# Mutating a minibinder against a Sphingomonas VapC toxin

The target is a VapC family toxin from a Sphingomonas type II toxin-antitoxin system.

Target sequence: MVDSNVLIDVFNRDPQWLDWSRAQIQRLNDDGHELVVNHVIVAEIATNFSSVGEMRDMLDQLDIEILPLNEDVAFAAGRAFRDYRRAHRERDAILADFLIGGQAATLSAPILTRDQSLYRRYFPDLTLITPETHHG

Starting binder: SLKEYFEAEFGRMSDDDLWATLEDLEARLAADPDPSQELKQAVKRAATQLRRRFAGDEAVQRRLFANAPQ

Modelled complex:
């Protein structure tokens, strides 16, 4: 699962992270991994595109597939978000983050991200690919 | 490209033939300590084609991720 921050690094040509984020996408594709995004990630990157067609063309160039949400993922994410709200002192996460982490957890799919903090806390069994775990 | 070649080849297969092909390719990948780019891409493209055909089937999605190349 490719998190929005990694994709935005590539789309906006981030001066700090473009090289790392692009290198990870290329490496994972060349190693024969399937790269996916869900509908939440689509919504988060949508502002970079003028149409669904433009977005699909870019994702196809990156060899990234769209993985639809379903009711089981949505239900599990909502339960995890409730547990977060009961335990938190600060509001540092939103339901969208739990929809991303929840689907990856349901599939046992790794997450490629620059921001591991929420996933480590609420999805401890997920494999994370981050700048700290994988150097570029 | 290998992507275009395998997308065309696997796109023409029935579901049953494509599943049988993926299973054979996965076995060949597992047996090869230094797999070629052609073999890695073939496994990936067969899995991707099935993921698209069975997009609404969560058990299929889990099965395809469980056997993804390392």
């Amino acid at each position: 699962m490719v998190d929005s921050n990694v994709l935005i690094d590539v789309f906006n040509r981030d001066p700090q992270w473009l090289d790392w984020s692009r290198a990870q996408i290329q490496r994972l594709n060349d190693d024969g991994h399937e790269l996916v995004v869900n509908h939440v990630i689509v919504a988060e990157i949508a502002t970079n595109f003028s149409s669904v067609g433009e977005m699909r063309d870019m994702l196809d160039q990156l060899d990234i597939e769209i993985l639809p949400l379903n009711e089981d993922v949505a239900f599990a994410a909502g339960r995890a978000f409730r547990d977060y709200r009961r335990a938190h002192r600060e509001r540092d996460a939103i339901l969208a983050d739990f929809l991303i982490g929840g689907q990856a957890a349901t599939l046992s799919a790794p997450i490629l991200t620059r921001d591991q903090s929420l996933y480590r806390r609420y999805f401890p069994d997920l494999t994370l690919i981050t700048p700290e775990t994988h150097h570029g | 490209s290998l992507k275009e070649y395998f997308e065309a080849e696997f796109g023409r297969m029935s579901d049953d033939d494509l599943w049988a092909t993926l299973e054979d390719l996965e076995a060949r990948l597992a047996a090869d300590p230094d797999p070629s780019q052609e073999l890695k891409q073939a496994v990936k493209r067969a899995a991707t084609q099935l993921r698209r055909r069975f997009a609404g089937d969560e058990a299929v999605q889990r099965r395809l991720f469980a056997n993804a190349p390392q």

All structures and outcomes here are computational predictions, and none has been tested at the bench.

## Glu58Val

Binder Glu58, in helix 4, rests against target Thr106 and near the like charge of target Asp72. Glu58Val is predicted to enhance affinity, and the mutant replaces the starting design as the current lead. Valine only grazes target Asn70, Thr106 and Leu107, while binder Arg62 gains a hydrogen bond to the backbone of target Thr106. Relief of charge repulsion probably matters more than valine's own packing.

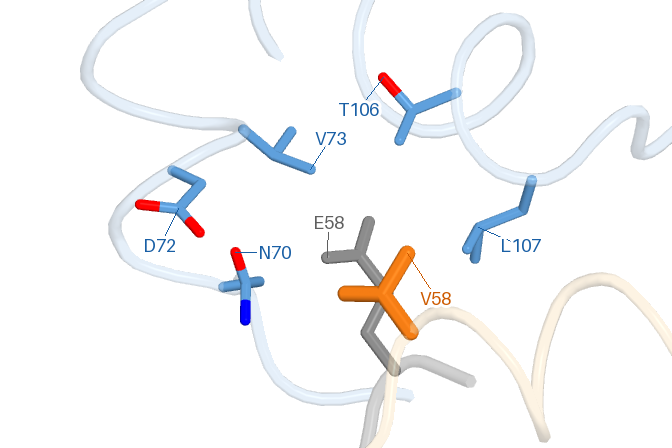
Glu58Val with target Asn70, Asp72, Val73, Thr106 and Leu107, showing the old side chain in gray, the new one in orange and the target's residues in blue. Here and below, any dashes link polar atoms that lie close in one sampled model; the description keeps to bonds found in a majority of the models.

## Arg62Leu/Pro69Ala

Binder Arg62, in helix 4, hydrogen-bonds to the backbone of target Thr106 and lies against target Leu107. The backbone of Pro69, in the binder's terminal loop, hydrogen-bonds to target His33. The mutant behaves in the model as a severely compromised binder and is dropped. It cannot be placed reliably on the target. Leucine cannot supply arginine's side-chain hydrogen bond, but either mutation could be responsible.

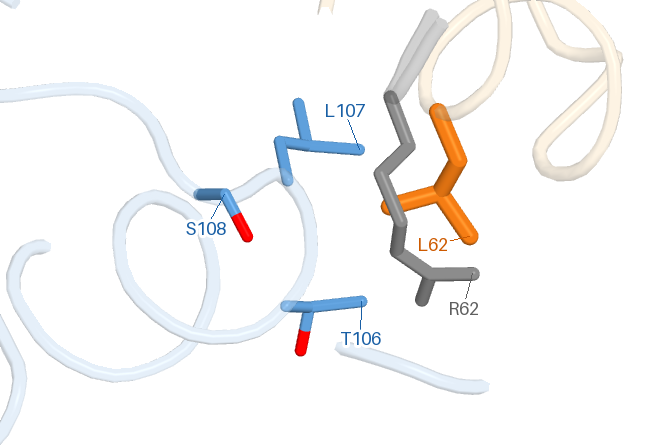
Arg62Leu, overlaid on the earlier design's pose, with target Thr106, Leu107 and Ser108.

## Phe65Lys

Binder Phe65, in helix 4, sits against target Val36, Leu107 and Ala109. Phe65Lys is predicted to perform far worse than the current lead. No dependable binding mode emerges, probably because a charged, flexible side chain is a poor substitute for an aromatic ring on this nonpolar patch. Phenylalanine stays.

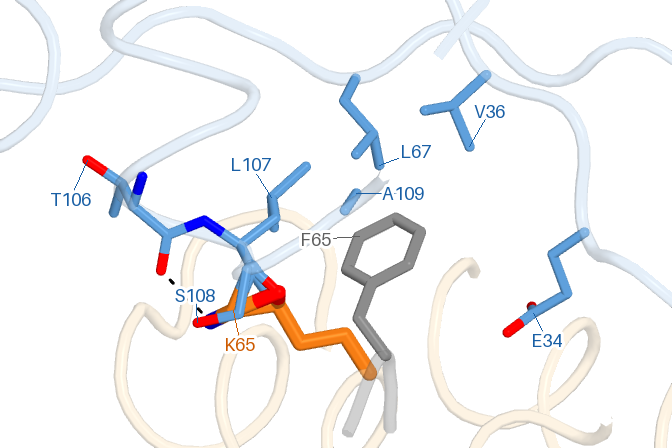
Phe65Lys with target Glu34, Val36, Leu67 and Thr106 through Ala109.

## Glu9Leu

Binder Glu9, in helix 1, has no lasting contact with the target. Applied to the current lead, Glu9Leu is computed to be binding-neutral and is not adopted here. Leucine also stays clear of the target, which likely explains why removing the charge matters so little.

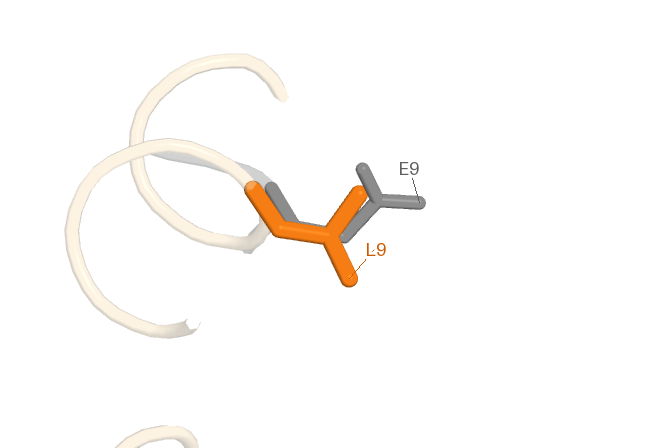
Glu9Leu, with no target residue near enough to draw.

## Phe65Pro

This mutant trades binder Phe65, the ring on target Val36, Leu107 and Ala109, for proline. The change impairs predicted binding and is set aside. Proline just brushes target Glu34 and Leu107. Binder Gln61 and Arg62 both lose touch with Leu107, and Arg62 gives up its hydrogen bond to target Thr106. Proline probably leaves the patch uncovered and may also distort helix 4.

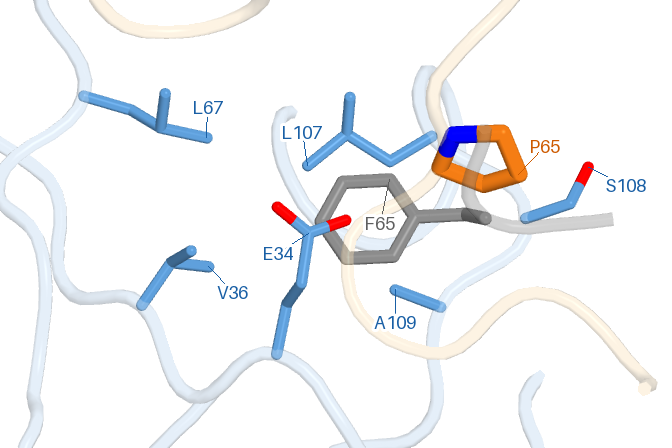
Phe65Pro with target Glu34, Val36, Leu67, Leu107, Ser108 and Ala109.

## Glu9Leu/Gln70Tyr

Binder Glu9 is away from the interface, and the binder's last residue, Gln70, hydrogen-bonds through its backbone to target His33. The pair is an affinity-enhancing change in the model, and both mutations enter the current lead. Leu9 still makes no stable contact, whereas Tyr70 lays its ring against target His33 and Pro110. Since Glu9Leu alone is neutral, the gain most likely comes from this aromatic packing.

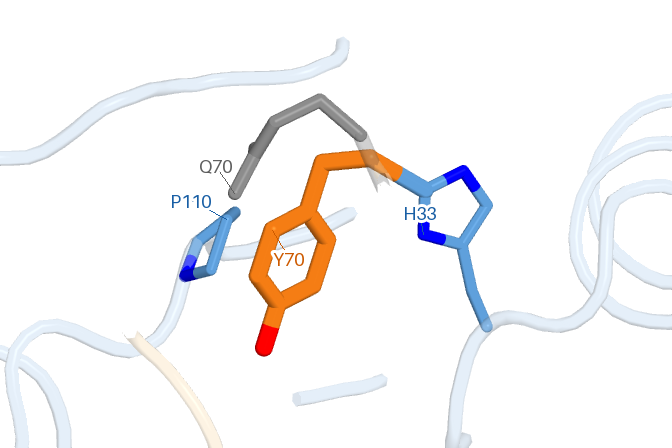
Gln70Tyr with target His33 and Pro110.

## Tyr5Phe

Binder Tyr5, in helix 1, does not consistently touch the target. Tyr5Phe is expected to behave much like the current lead, so tyrosine is retained. Phenylalanine makes no regular contact either, suggesting that the hydroxyl contributes little to the complex.

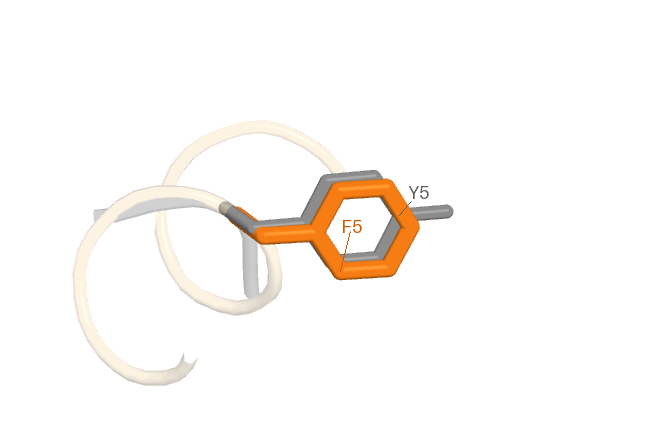
Tyr5Phe, with no target residue within drawing range.

## Arg51Tyr

Binder Arg51, in helix 3, forms a salt bridge with target Glu34 and leans on target Leu67. Arg51Tyr is predicted to perform far worse than the current lead and is discarded. Tyrosine packs against target Glu65 and Leu67 and hydrogen-bonds to the backbone of target Ile66 and Leu67, and binder Phe65 now reaches Glu34. However, the salt bridge is gone, as are the contacts of binder Lys3, Lys44 and Gln61 with target Asp60, Glu34 and Leu107, respectively. The new contacts apparently cannot make up for the lost charge pairing and these wider shifts.

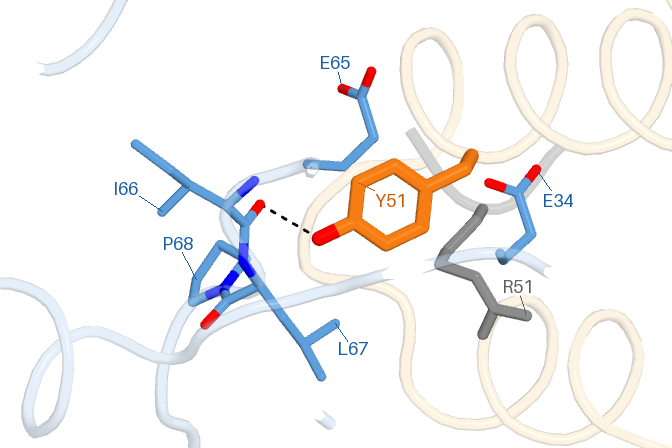
Arg51Tyr with target Glu34, Glu65, Ile66, Leu67 and Pro68.

## Arg45Glu

Binder Arg45, in helix 3, makes a salt bridge with target Asp63. Applied to the current lead, Arg45Glu strongly disfavors binding in the model, so arginine stays. Glutamate finds no stable partner, and binder Lys3 loses its salt bridge with target Asp60. Reversing the charge probably turns attraction into repulsion along this acidic stretch.

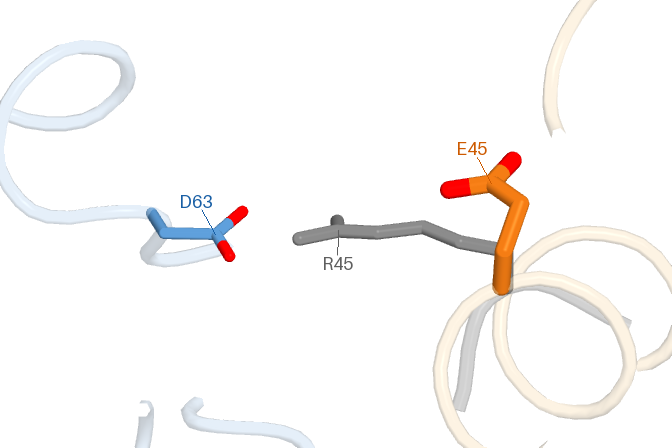
Arg45Glu with target Asp63.

## Tyr70Phe

Binder Tyr70 rests on target His33 and Pro110. Swapping in phenylalanine leaves predicted binding essentially unchanged, and the current lead keeps tyrosine. Phe70 holds both contacts and also touches target Leu28 and Ile129. The ring therefore seems to be the useful feature, with the hydroxyl dispensable.

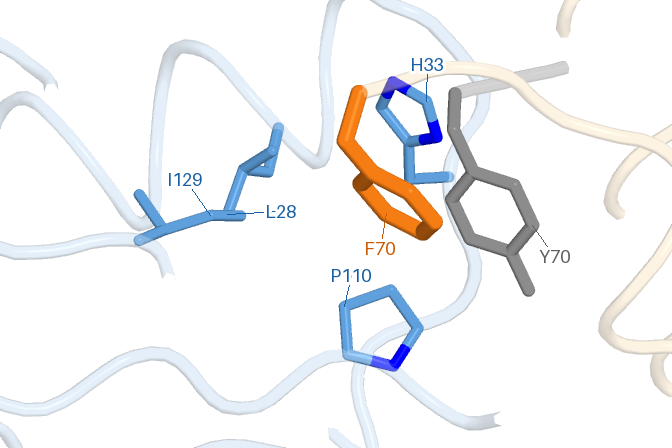
Tyr70Phe with target Leu28, His33, Pro110 and Ile129.

## Ala47Lys

Binder Ala47, in helix 3, only just reaches target Glu34. Ala47Lys is computed to enhance affinity, and the mutant becomes the current lead. The longer side chain packs against Glu34. A positive charge plausibly suits this acidic neighborhood too, although no salt bridge appears between the two.

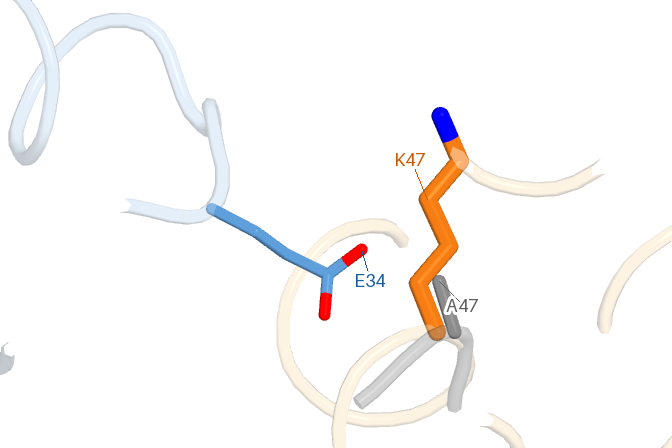
Ala47Lys with target Glu34.

## Lys47Pro/Val58Thr

Binder Lys47 lies along target Glu34, while binder Val58 lightly touches target Asn70, Thr106 and Leu107. The mutant is modelled as a much poorer binder, and neither mutation is kept. Pro47 hardly reaches Glu34, while Thr58 hydrogen-bonds to target Asn70 and Asp72 and packs against the latter. Proline within helix 3 is a plausible cause, since it lacks the backbone NH that a helix uses, but neither mutation is tested alone.

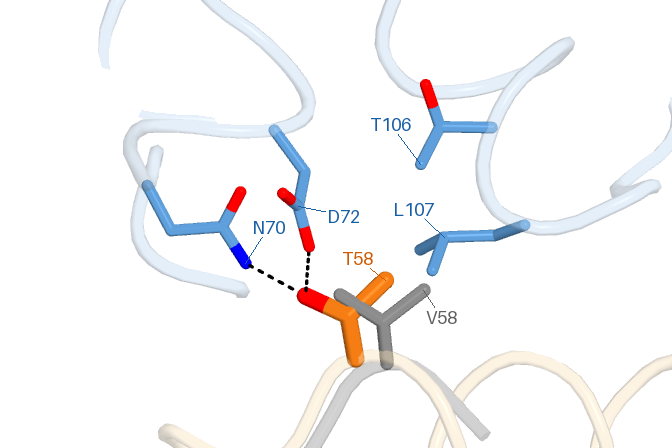
Val58Thr with target Asn70, Asp72, Thr106 and Leu107.

## Lys47Gly/Arg62Leu

Binder Lys47 contacts target Glu34. Binder Arg62 now packs against target Thr106 and Leu107 and hydrogen-bonds to target Ser108 and the Thr106 backbone. The mutant is expected to perform far worse than the current lead and is dropped. The model finds no convincing placement for it. Glycine removes a contact and may loosen helix 3, while leucine forfeits the hydrogen bonds. Both Arg62Leu mutants fare this way, which casts suspicion on that mutation without isolating it.

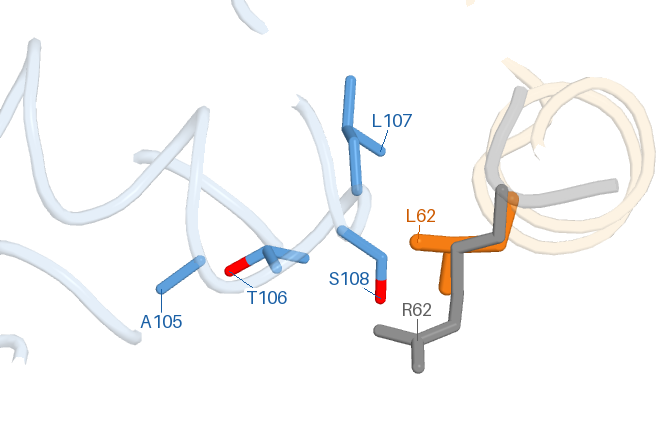
Arg62Leu, superposed on the earlier design's pose, with target Ala105, Thr106, Leu107 and Ser108.

## Phe65Ala

In the current lead, binder Phe65 covers target Val36, Leu67, Leu107 and Ala109. Phe65Ala strongly disfavors predicted binding and is not carried forward. Alanine keeps only a faint contact with Leu107. Binder Lys40 loses a salt bridge with target Asp31, though binder Lys3 gains a hydrogen bond to the backbone of target Asp60. Taken together, the mutations here suggest that the patch needs a side chain both large and nonpolar. The contacts do not explain why proline costs less than alanine.

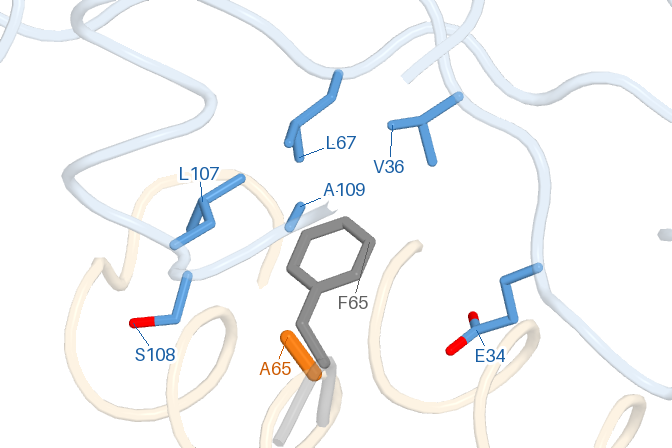
Phe65Ala with target Glu34, Val36, Leu67, Leu107, Ser108 and Ala109.

## Arg62Pro

This mutant replaces only binder Arg62, which packs against target Thr106 and Leu107 and hydrogen-bonds to Thr106 and Ser108. Swapped into the current lead, proline impairs computed binding, so arginine remains. Pro62 retains just the Leu107 contact, and binder Phe65 slips off target Leu67. The missing hydrogen bonds probably contribute, although strain in helix 4 could as well.

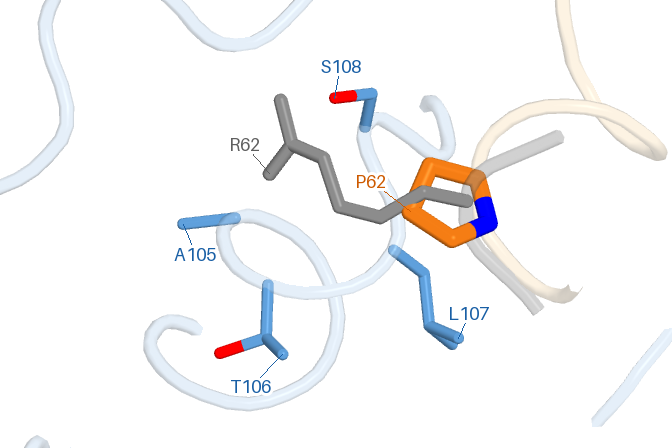
Arg62Pro with target Ala105, Thr106, Leu107 and Ser108.

## Lys44His/Pro69His

Binder Lys44, in helix 3, hydrogen-bonds to target Asn29 and the His33 backbone, lies across target Gly32, His33 and Glu34, and forms a salt bridge with target Asp63. Binder Pro69 now only skims His33. The pair is predicted to reduce affinity and is not adopted. His44 keeps only the packing with Gly32 and Glu34, while the His69 backbone hydrogen-bonds to His33. Binder Gln41 loses its hydrogen bond to Asn29, and binder Phe65 leaves target Leu67. A shorter, mostly uncharged histidine plausibly cannot sustain lysine's polar network, but the two mutations' effects cannot be separated.

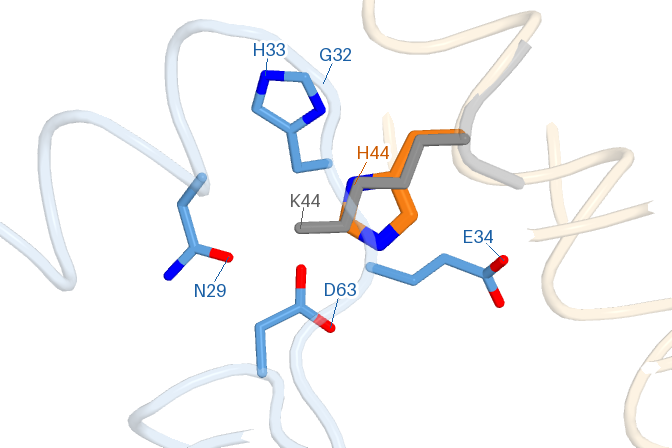
Lys44His with target Asn29, Gly32, His33, Glu34 and Asp63.

## What the predictions favor

The best design overall carries Glu9Leu/Ala47Lys/Glu58Val/Gln70Tyr. It is predicted to bind far better than the starting design, with a confidently modelled interface.

Final binder: SLKEYFEALFGRMSDDDLWATLEDLEARLAADPDPSQELKQAVKRAKTQLRRRFAGDVAVQRRLFANAPY

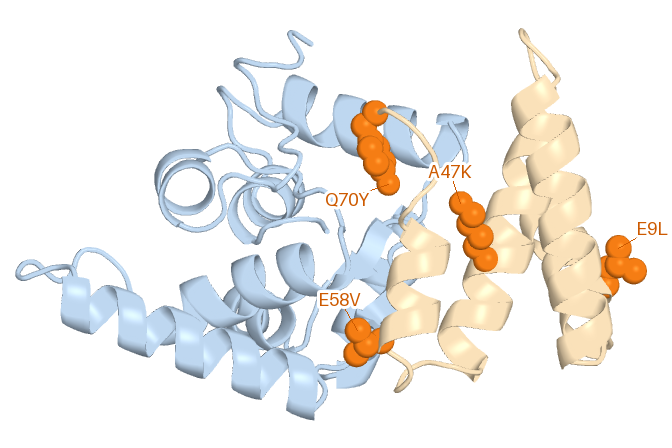
The final complex, with the target in pale blue, the binder in pale orange and the side chains that differ from the start as orange spheres.

The predictions favor a positively charged helix 3 facing the target's acidic residues. Binder Lys44 and Arg45 pair with target Asp63, Arg51 pairs with Glu34, and Lys47 adds packing against Glu34. Further salt bridges, not probed by mutation, join binder Lys3 to target Asp60 and Asp63, Lys40 to Asp31, and Arg52 to Glu65.

In helix 4, the model prefers phenylalanine at binder position 65 to cover target Val36, Leu67, Leu107 and Ala109, arginine at 62 to hydrogen-bond with target Thr106 and Ser108, and valine over glutamate at 58. Either tyrosine or phenylalanine at binder position 70 suits target His33 and Pro110, while the mutations tried at 5 and 9 make little difference.

The predictions argue against acidic side chains near target Asp63 or Asp72, exchanging binder Arg51's salt bridge for aromatic contacts, shrinking or charging binder Phe65, and placing proline in the interface helices.